Biochemist: The target is an SH3 domain-containing protein from Gammaproteobacteria: MRPFTELPVTGNVKTLMSVYARKESPSIFSPVARELFVGSQVVVQGAVVGDAVEGNAHWYRIDEDTYIWAGACTQLDPYPAFPENTRTNWMAVVFDVR

The starting antibody Fv is: VH: QVQLQQSGPGLVKPSGTLSLTCAVSGASITDEAIVSWVRQSPGRGLEWIGGIDQDGDTYYSPSLKSRVTMSVDQPKNQFSLHLTSVTAADTAVYYCARRDRSNAYWGQGTLVTVSS VL: DIQLTQSPSSLSVSVGDRVTITCRASQAFGPSLAWYQQKPGKAPKLLLYAASKLQSGVPSRFSGSGSGTDFTLTISSLQPEDFATYYCQHEGLAWFFGGGTKVEIK

The predicted pose of the binder on its target:
């Protein structure tokens, strides 16, 4: 189950650097499902606010329960309109930084 | 084992084009790897010129992108650098490199001198 | 664009000394940082990747740490073969190098 609000977006992104895919929740404290190499093509299935990494709390869901930090990826076009204050988001309001 | 062998002329006239090729053995140049060209002026640090990812997309240093072209010859397992309108400031040792998850491989280096 | 600032630019040290080299990034992006060693006339040699992972065949006296914008290479007890220039590098689709740190004999 996903205890946080998800934007229903789809699209493809490419990893700008190596990035861990996190299991269960969009957080660097979540278990690592796998490591994606730099330049990997990834299918985005949803966009969520998660734990901030270096001031950026935007994450992508890439399968049923796996998340990658959006700051390590090219941007979706159009960029998702991430919510600032949803009650289903286990993280509080976060700011948008590249 | 992976090896990178550079080739190309070491002397280029001003306003000419610098052209180098890197032949890779022991692995496909874009099979889950990034390949790049890097240069180093005498007594200076390393400067990234550009790279090619596993999809064949190219990325160039902002300071050089107007003069640089890189390409892959997949059948020959080679990648190349072309730098146009060269000046003495482009005199450097040029390296090709291949980076995968846990390893880095570098060519032997080619000193390219821009002189009349 | 990511700028990497290494300090110091040079060190004068003796065999057995502990050496610390720092690398600061202009923006944070996770641990995709590598350290290279270069000796005169040779291509750079990868020492560490992912900030702290030791490359195969690299002695354990080399270690790396850091996150965010601040990264450190440490040589716990300098050996004669460690006199070289060291570079930090952010490695993604684009590569960004620090200015280098020359480690010289005192």
């Amino acid at each position: 189950m996903r205890p946080f609000t998800e934007l229903p977006v789809t699209g493809n992104v490419k990893t700008l650097m190596s990035v861990y895919a996190r299991k269960e929740s969009p957080s660097i404290f979540s278990p690592v499902a796998r490591e994606l190499f730099v330049g990997s093509q990834v299918v985005v299935q949803g966009a969520v606010v998660g734990d901030a990494v270096e001031g950026n709390a935007h994450w992508y869901r890439i399968d049923e329960d796996t998340y990658i930090w959006a700051g390590a990826c090219t941007q979706l076009d159009p960029y998702p309109a991430f919510p600032e204050n949803t009650r289903t988001n286990w993280m509080a309001v976060v700011f948008d930084v590249r | 084992q992976v090896q990178l062998q550079q080739s190309g002329p070491g002397l280029v006239k001003p306003s000419g084009t610098l052209s180098l090729t890197c032949a890779v053995s022991g692995a496909s140049i874009t099979d889950e790897a990034i390949v790049s060209w890097v240069r180093q002026s005498p007594g200076r640090g390393l400067e990234w010129i550009g790279g090619i990812d596993q999809d064949g997309d190219t990325y160039y240093s902002p300071s050089l992108k107007s003069r640089v072209t890189m390409s892959v010859d997949q059948p020959k397992n080679q990648f190349s650098l072309h730098l146009t309108s060269v000046t003495a400031a482009d005199t450097a040792v040029y390296y090709c490199a291949r980076r995968d998850r846990s390893n880095a491989y570098w060519g032997q280096g080619t000193l390219v001198t821009v002189s009349s | 664009d990511i700028q990497l600032t290494q300090s110091p630019s040079s060190l004068s040290v003796s065999v057995g000394d502990r050496v610390t080299i720092t690398c600061r990034a202009s923006q944070a992006f996770g641990p995709s940082l590598a350290w290279y060693q270069q000796k005169p006339g040779k291509a750079p040699k990868l020492l560490l990747y992912a900030a702290s992972k030791l490359q195969s065949g690299v002695p354990s006296r080399f270690s790396g740490s850091g996150s965010g914008t601040d990264f450190t290479l440490t040589i716990s007890s300098l050996q004669p073969e460690d006199f070289a220039t060291y570079y930090c590098q952010h490695e993604g689709l684009a590569w960004f190098f620090g200015g280098g740190t020359k480690v010289e004999i005192k």

Structural biologist: All structures and changes in binding here come from computation, not measurement.

Biochemist: Numbering each chain sequentially, what does heavy-chain R99Y + light-chain S32F do?

Structural biologist: Predicted affinity is about the same, so neither swap stays. Heavy-chain 99 in CDR-H3 goes from grazing target Phe37 to packing against Phe37 and Val38. Light-chain 32 in CDR-L1 presses closer to target Met17 and Ser18, but the pose shifts and the extra packing brings no net gain.

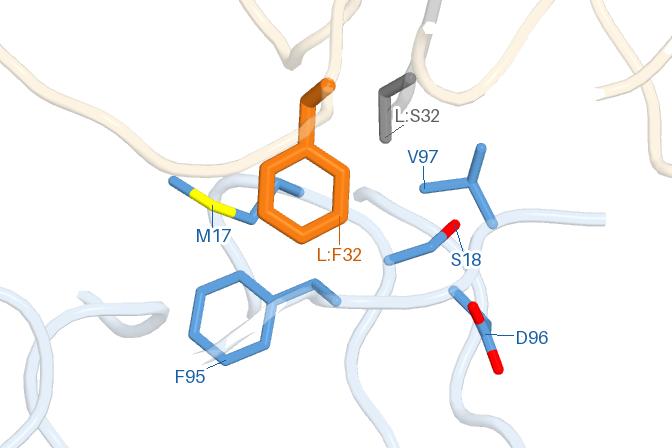
Light-chain S32F near target Met17 and Ser18, with the old side chain gray, the new one orange and target residues blue. Here and below, any dashes link polar atoms that lie close in one sampled model; the text goes by what most predictions agree on, which may be fewer bonds.

Biochemist: And light-chain P31T, in CDR-L1?

Structural biologist: It outperforms the start in silico and becomes the working design. Contacts don't explain why: neither residue steadily touches the target, and heavy-chain Asp55 loses its hydrogen bond to target Gln41. Removing proline may let the loop settle differently.

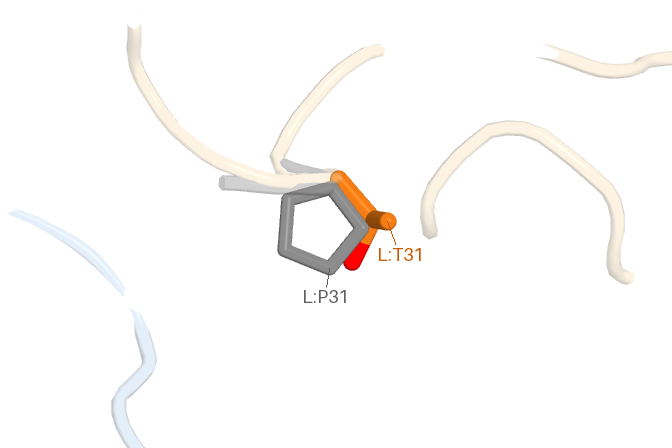
Light-chain P31T, with no target residue close enough to show.

Biochemist: What about heavy-chain Q54N, in CDR-H2?

Structural biologist: The modelled interaction gets weaker. Glutamine hydrogen-bonds to the backbone of target Val38, whereas asparagine only brushes Gly39. One carbon shorter, it probably cannot reach, so Gln54 stays.

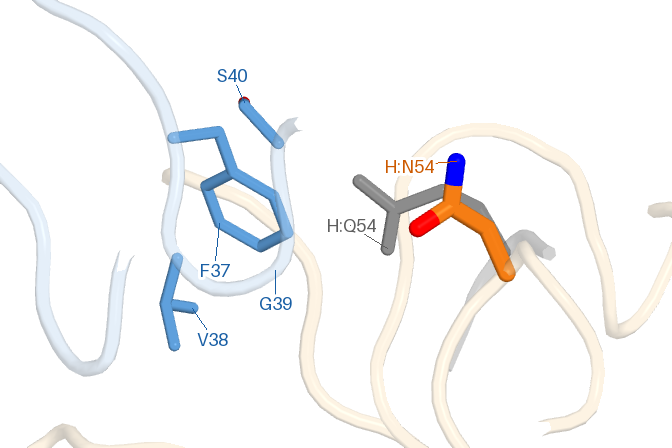
Heavy-chain Q54N beside target Val38 and Gly39.

Biochemist: Next, heavy-chain R101I + light-chain A94Q?

Structural biologist: Predicted affinity is lower, and both are dropped. In CDR-H3, isoleucine packs against target Glu35 and Phe37 but cannot make arginine's hydrogen bond to the Glu35 backbone. Light-chain 94, in CDR-L3, has no stable contact either way. The lost bond is a plausible cause, though neither swap appears alone.

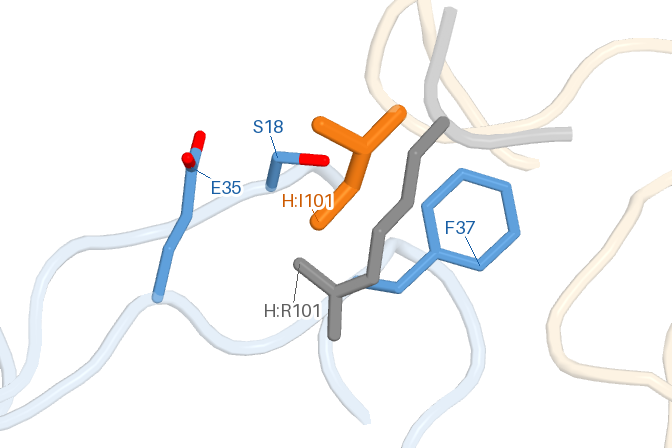
Heavy-chain R101I near target Glu35 and Phe37.

Biochemist: How does heavy-chain D55F + light-chain L93I fare?

Structural biologist: The pair underperforms in silico and is discarded. In CDR-H2, phenylalanine trades a salt bridge with target Lys14 for packing against Gln41. In CDR-L3, isoleucine keeps most of leucine's contacts but loses target Gly39. Heavy-chain Gln54 also loses its hydrogen bond, and the blame cannot be divided.

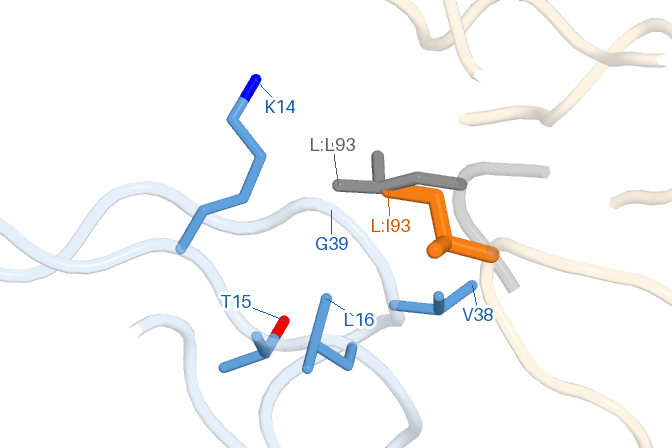
Light-chain L93I among target Lys14, Leu16, Val38 and Gly39.

Biochemist: And light-chain F29I + S32N, both in CDR-L1?

Structural biologist: The modelled interaction gets stronger, and both join the working design. Ile29 makes less contact with target Met17 than phenylalanine did. Asn32 keeps serine's packing against Met17, adds target Ser18, and hydrogen-bonds to the Ser18 backbone and Arg98. The amide may drive the gain, but this round cannot separate the swaps.

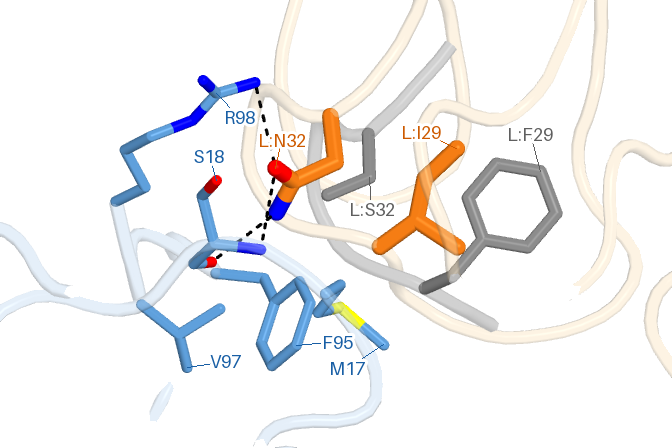
Light-chain F29I + S32N near target Met17, Ser18 and Arg98.

Biochemist: What does light-chain G30T do in that loop?

Structural biologist: Predicted affinity hardly moves, so glycine stays. Threonine packs against target Trp69 and Val97, where glycine only skimmed Phe95 and Val97, apparently without adding enough to matter.

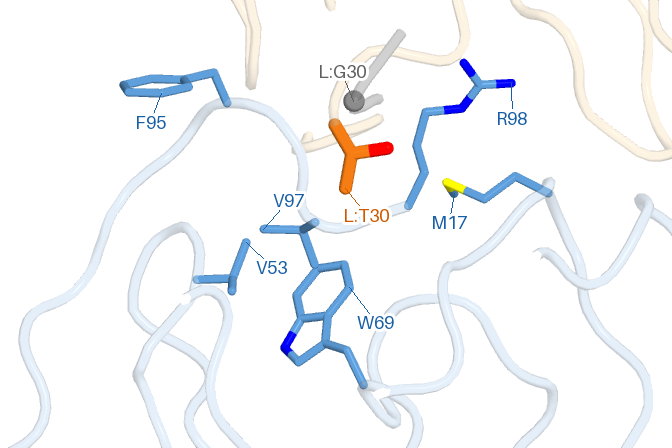
Light-chain G30T near target Trp69, Phe95 and Val97.

Biochemist: And light-chain N32T?

Structural biologist: It underperforms in silico, so Asn32 remains. Threonine still meets target Met17 but loses the Ser18 packing and both hydrogen bonds. That suggests asparagine's longer reach and amide group matter here.

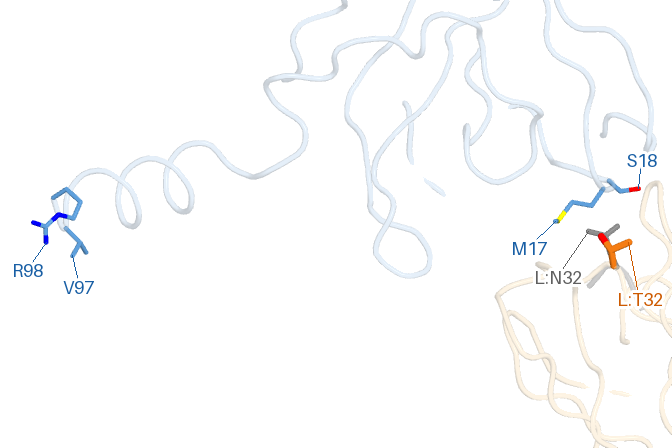
Light-chain N32T beside target Met17, Ser18 and Arg98.

Biochemist: What happens with heavy-chain Y59R, in CDR-H2?

Structural biologist: Predicted affinity is far lower, and the swap is rejected. Tyrosine hydrogen-bonds to target Lys14. With arginine, no reliable pose emerges, so repulsion between the two positive charges is only a possible explanation.

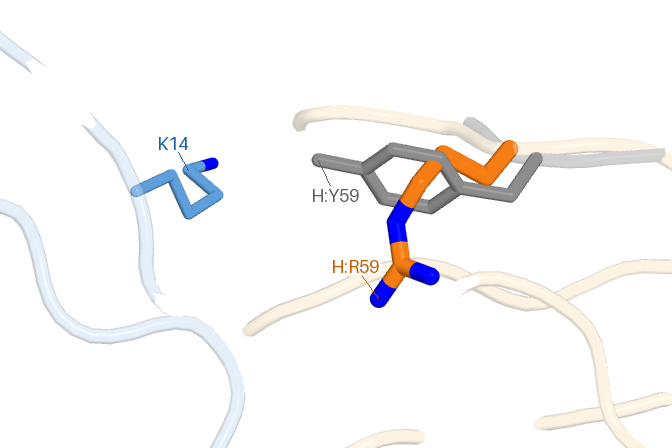
Heavy-chain Y59R overlaid on the earlier design's pose, beside target Lys14.

Biochemist: And light-chain H90V, in CDR-L3?

Structural biologist: It ties with the working design in silico, so histidine stays. Valine gives up histidine's packing against target Met17. Light-chain Ile29, Thr31 and Asn32 gain packing against target Met17, Asp96 and Arg98 respectively, which may compensate.

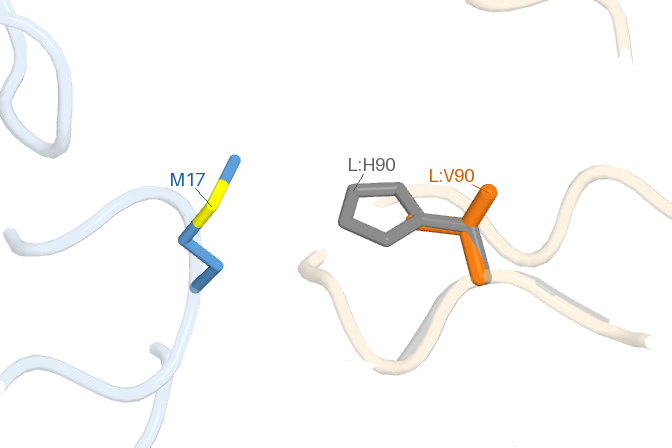
Light-chain H90V near target Met17.

Biochemist: What about heavy-chain Y59F?

Structural biologist: The modelled interaction is essentially unchanged, and tyrosine is kept. Phenylalanine packs against target Lys14 instead of hydrogen-bonding to it. The hydroxyl therefore seems dispensable, and arginine's poor showing more likely reflects its charge or the missing ring.

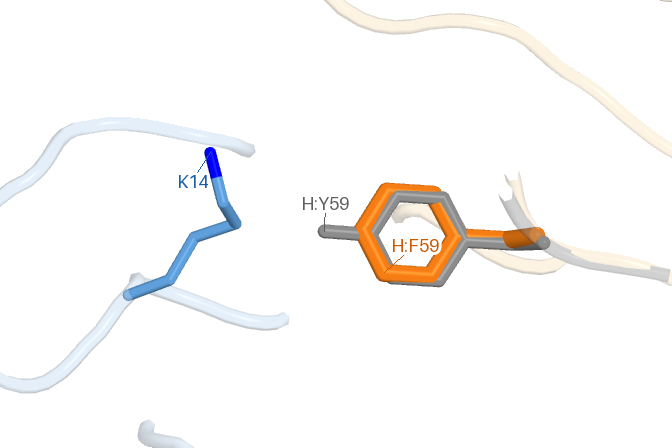
Heavy-chain Y59F beside target Lys14.

Biochemist: And light-chain G30L?

Structural biologist: Predicted affinity is higher, and Leu30 enters the working design. Where glycine made only glancing contacts, leucine packs against target Met17, Val19 and Trp69. Light-chain Ala28 also gains contact with Trp69, and Ile29 with Met17. Leucine probably fills this hydrophobic patch better than the smaller, more polar threonine.

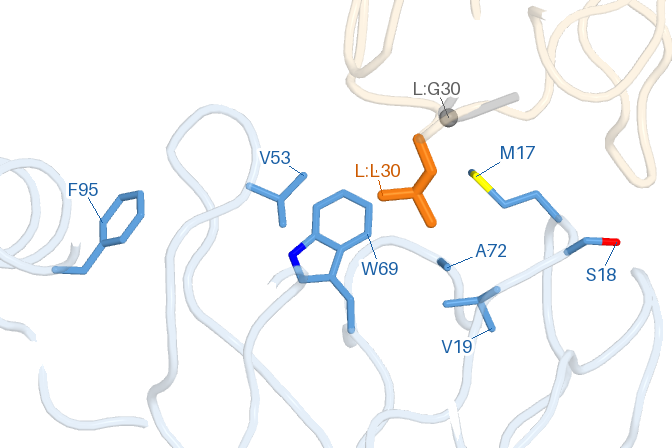
Light-chain G30L among target Met17, Val19 and Trp69.

Biochemist: How does heavy-chain D55E compare?

Structural biologist: It performs about equally in silico, so aspartate stays. Glutamate keeps the salt bridge with target Lys14 and adds packing and a hydrogen bond with Gln41. Those gains may be offset as heavy-chain Glu32 loses target Phe37 and heavy-chain Arg101 loses its bond to the target Glu35 backbone.

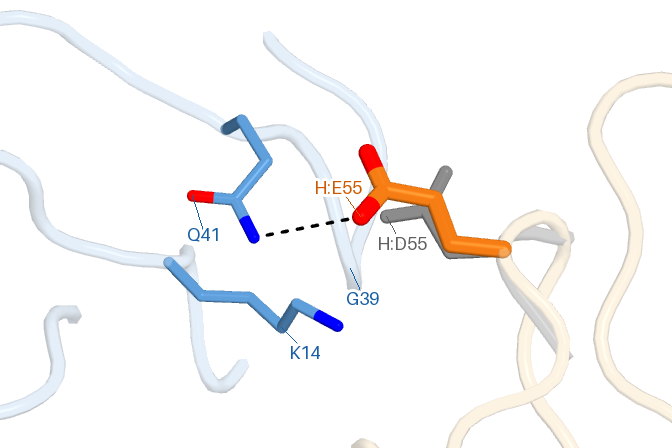
Heavy-chain D55E near target Lys14 and Gln41.

Biochemist: And light-chain L93Q?

Structural biologist: The modelled interaction gets weaker, so leucine remains. Glutamine preserves the backbone hydrogen bond with target Leu16 and the packing against Leu16 and Val38, even adding Gly39. However, a polar amide probably suits those nonpolar neighbours poorly, and heavy-chain Tyr59 loses its bond to target Lys14.

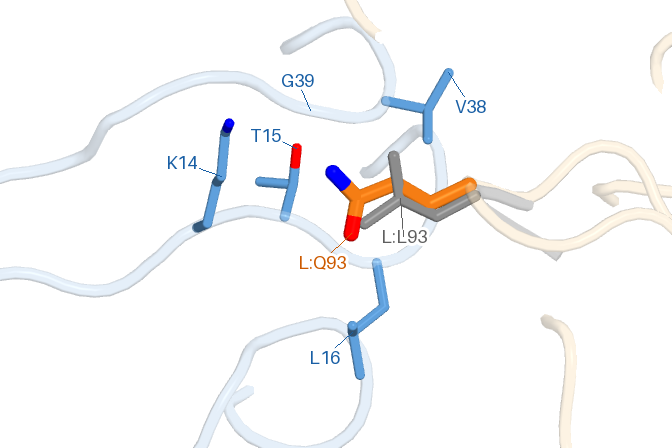
Light-chain L93Q beside target Leu16, Val38 and Gly39.

Biochemist: What does light-chain K53D do, in CDR-L2?

Structural biologist: Predicted affinity stays level, and the swap is not adopted. Lysine only grazes target Tyr20 and aspartate makes no lasting contact, so this position seems too peripheral for charge to matter.

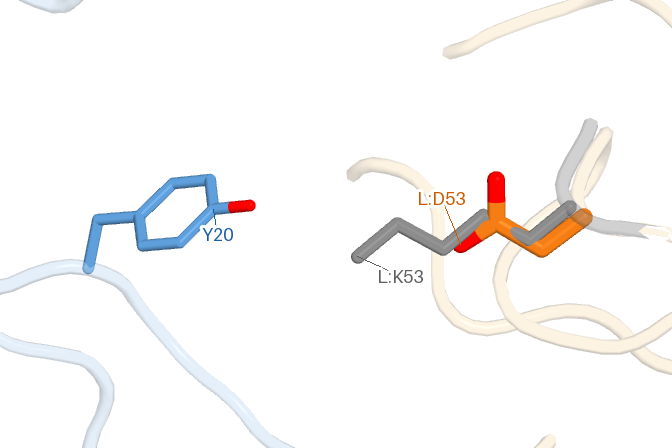
Light-chain K53D near target Tyr20.

Biochemist: Which design is best overall?

Structural biologist: The one carrying light-chain F29I + G30L + P31T + S32N, all in CDR-L1. It far outperforms the start in silico, with a confidently predicted interface.

Its sequence is: VH: QVQLQQSGPGLVKPSGTLSLTCAVSGASITDEAIVSWVRQSPGRGLEWIGGIDQDGDTYYSPSLKSRVTMSVDQPKNQFSLHLTSVTAADTAVYYCARRDRSNAYWGQGTLVTVSS VL: DIQLTQSPSSLSVSVGDRVTITCRASQAILTNLAWYQQKPGKAPKLLLYAASKLQSGVPSRFSGSGSGTDFTLTISSLQPEDFATYYCQHEGLAWFFGGGTKVEIK

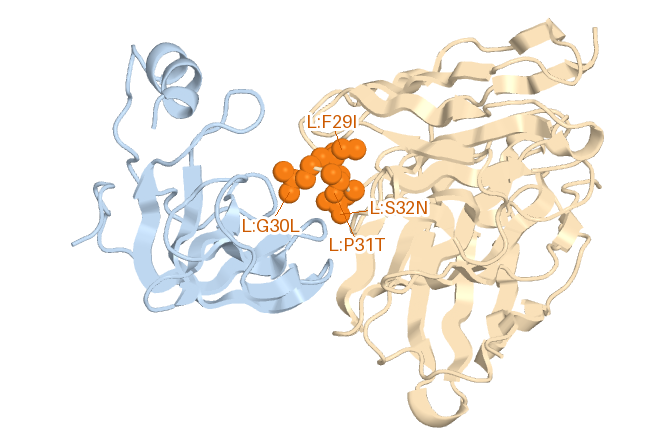
The final complex, with the target pale blue, the binder pale orange and side chains that differ from the start as orange spheres.

Biochemist: So what does this target want from a binder?

Structural biologist: The predictions favor a sizeable hydrophobic residue at light-chain 30 against target Met17, Val19 and Trp69, and asparagine at light-chain 32 bonding to the target Ser18 backbone. They prefer threonine to proline at light-chain 31, and leucine at light-chain 93 against target Leu16 and Val38.

Around target Lys14, the favored design keeps heavy-chain Asp53, Asp55 and Asp57, with glutamate tolerated at 55 and either tyrosine or phenylalanine at 59. Heavy-chain Gln54 and Arg101 reach the target backbone at Val38 and Glu35, while heavy-chain Glu32, Ile34 and Arg101 cover target Phe37 and Val38.

The predictions argue against arginine at heavy-chain 59 above all, and against shortening heavy-chain Gln54 or light-chain Asn32, or putting polar glutamine at light-chain 93. Extra contacts alone do not ensure higher predicted affinity.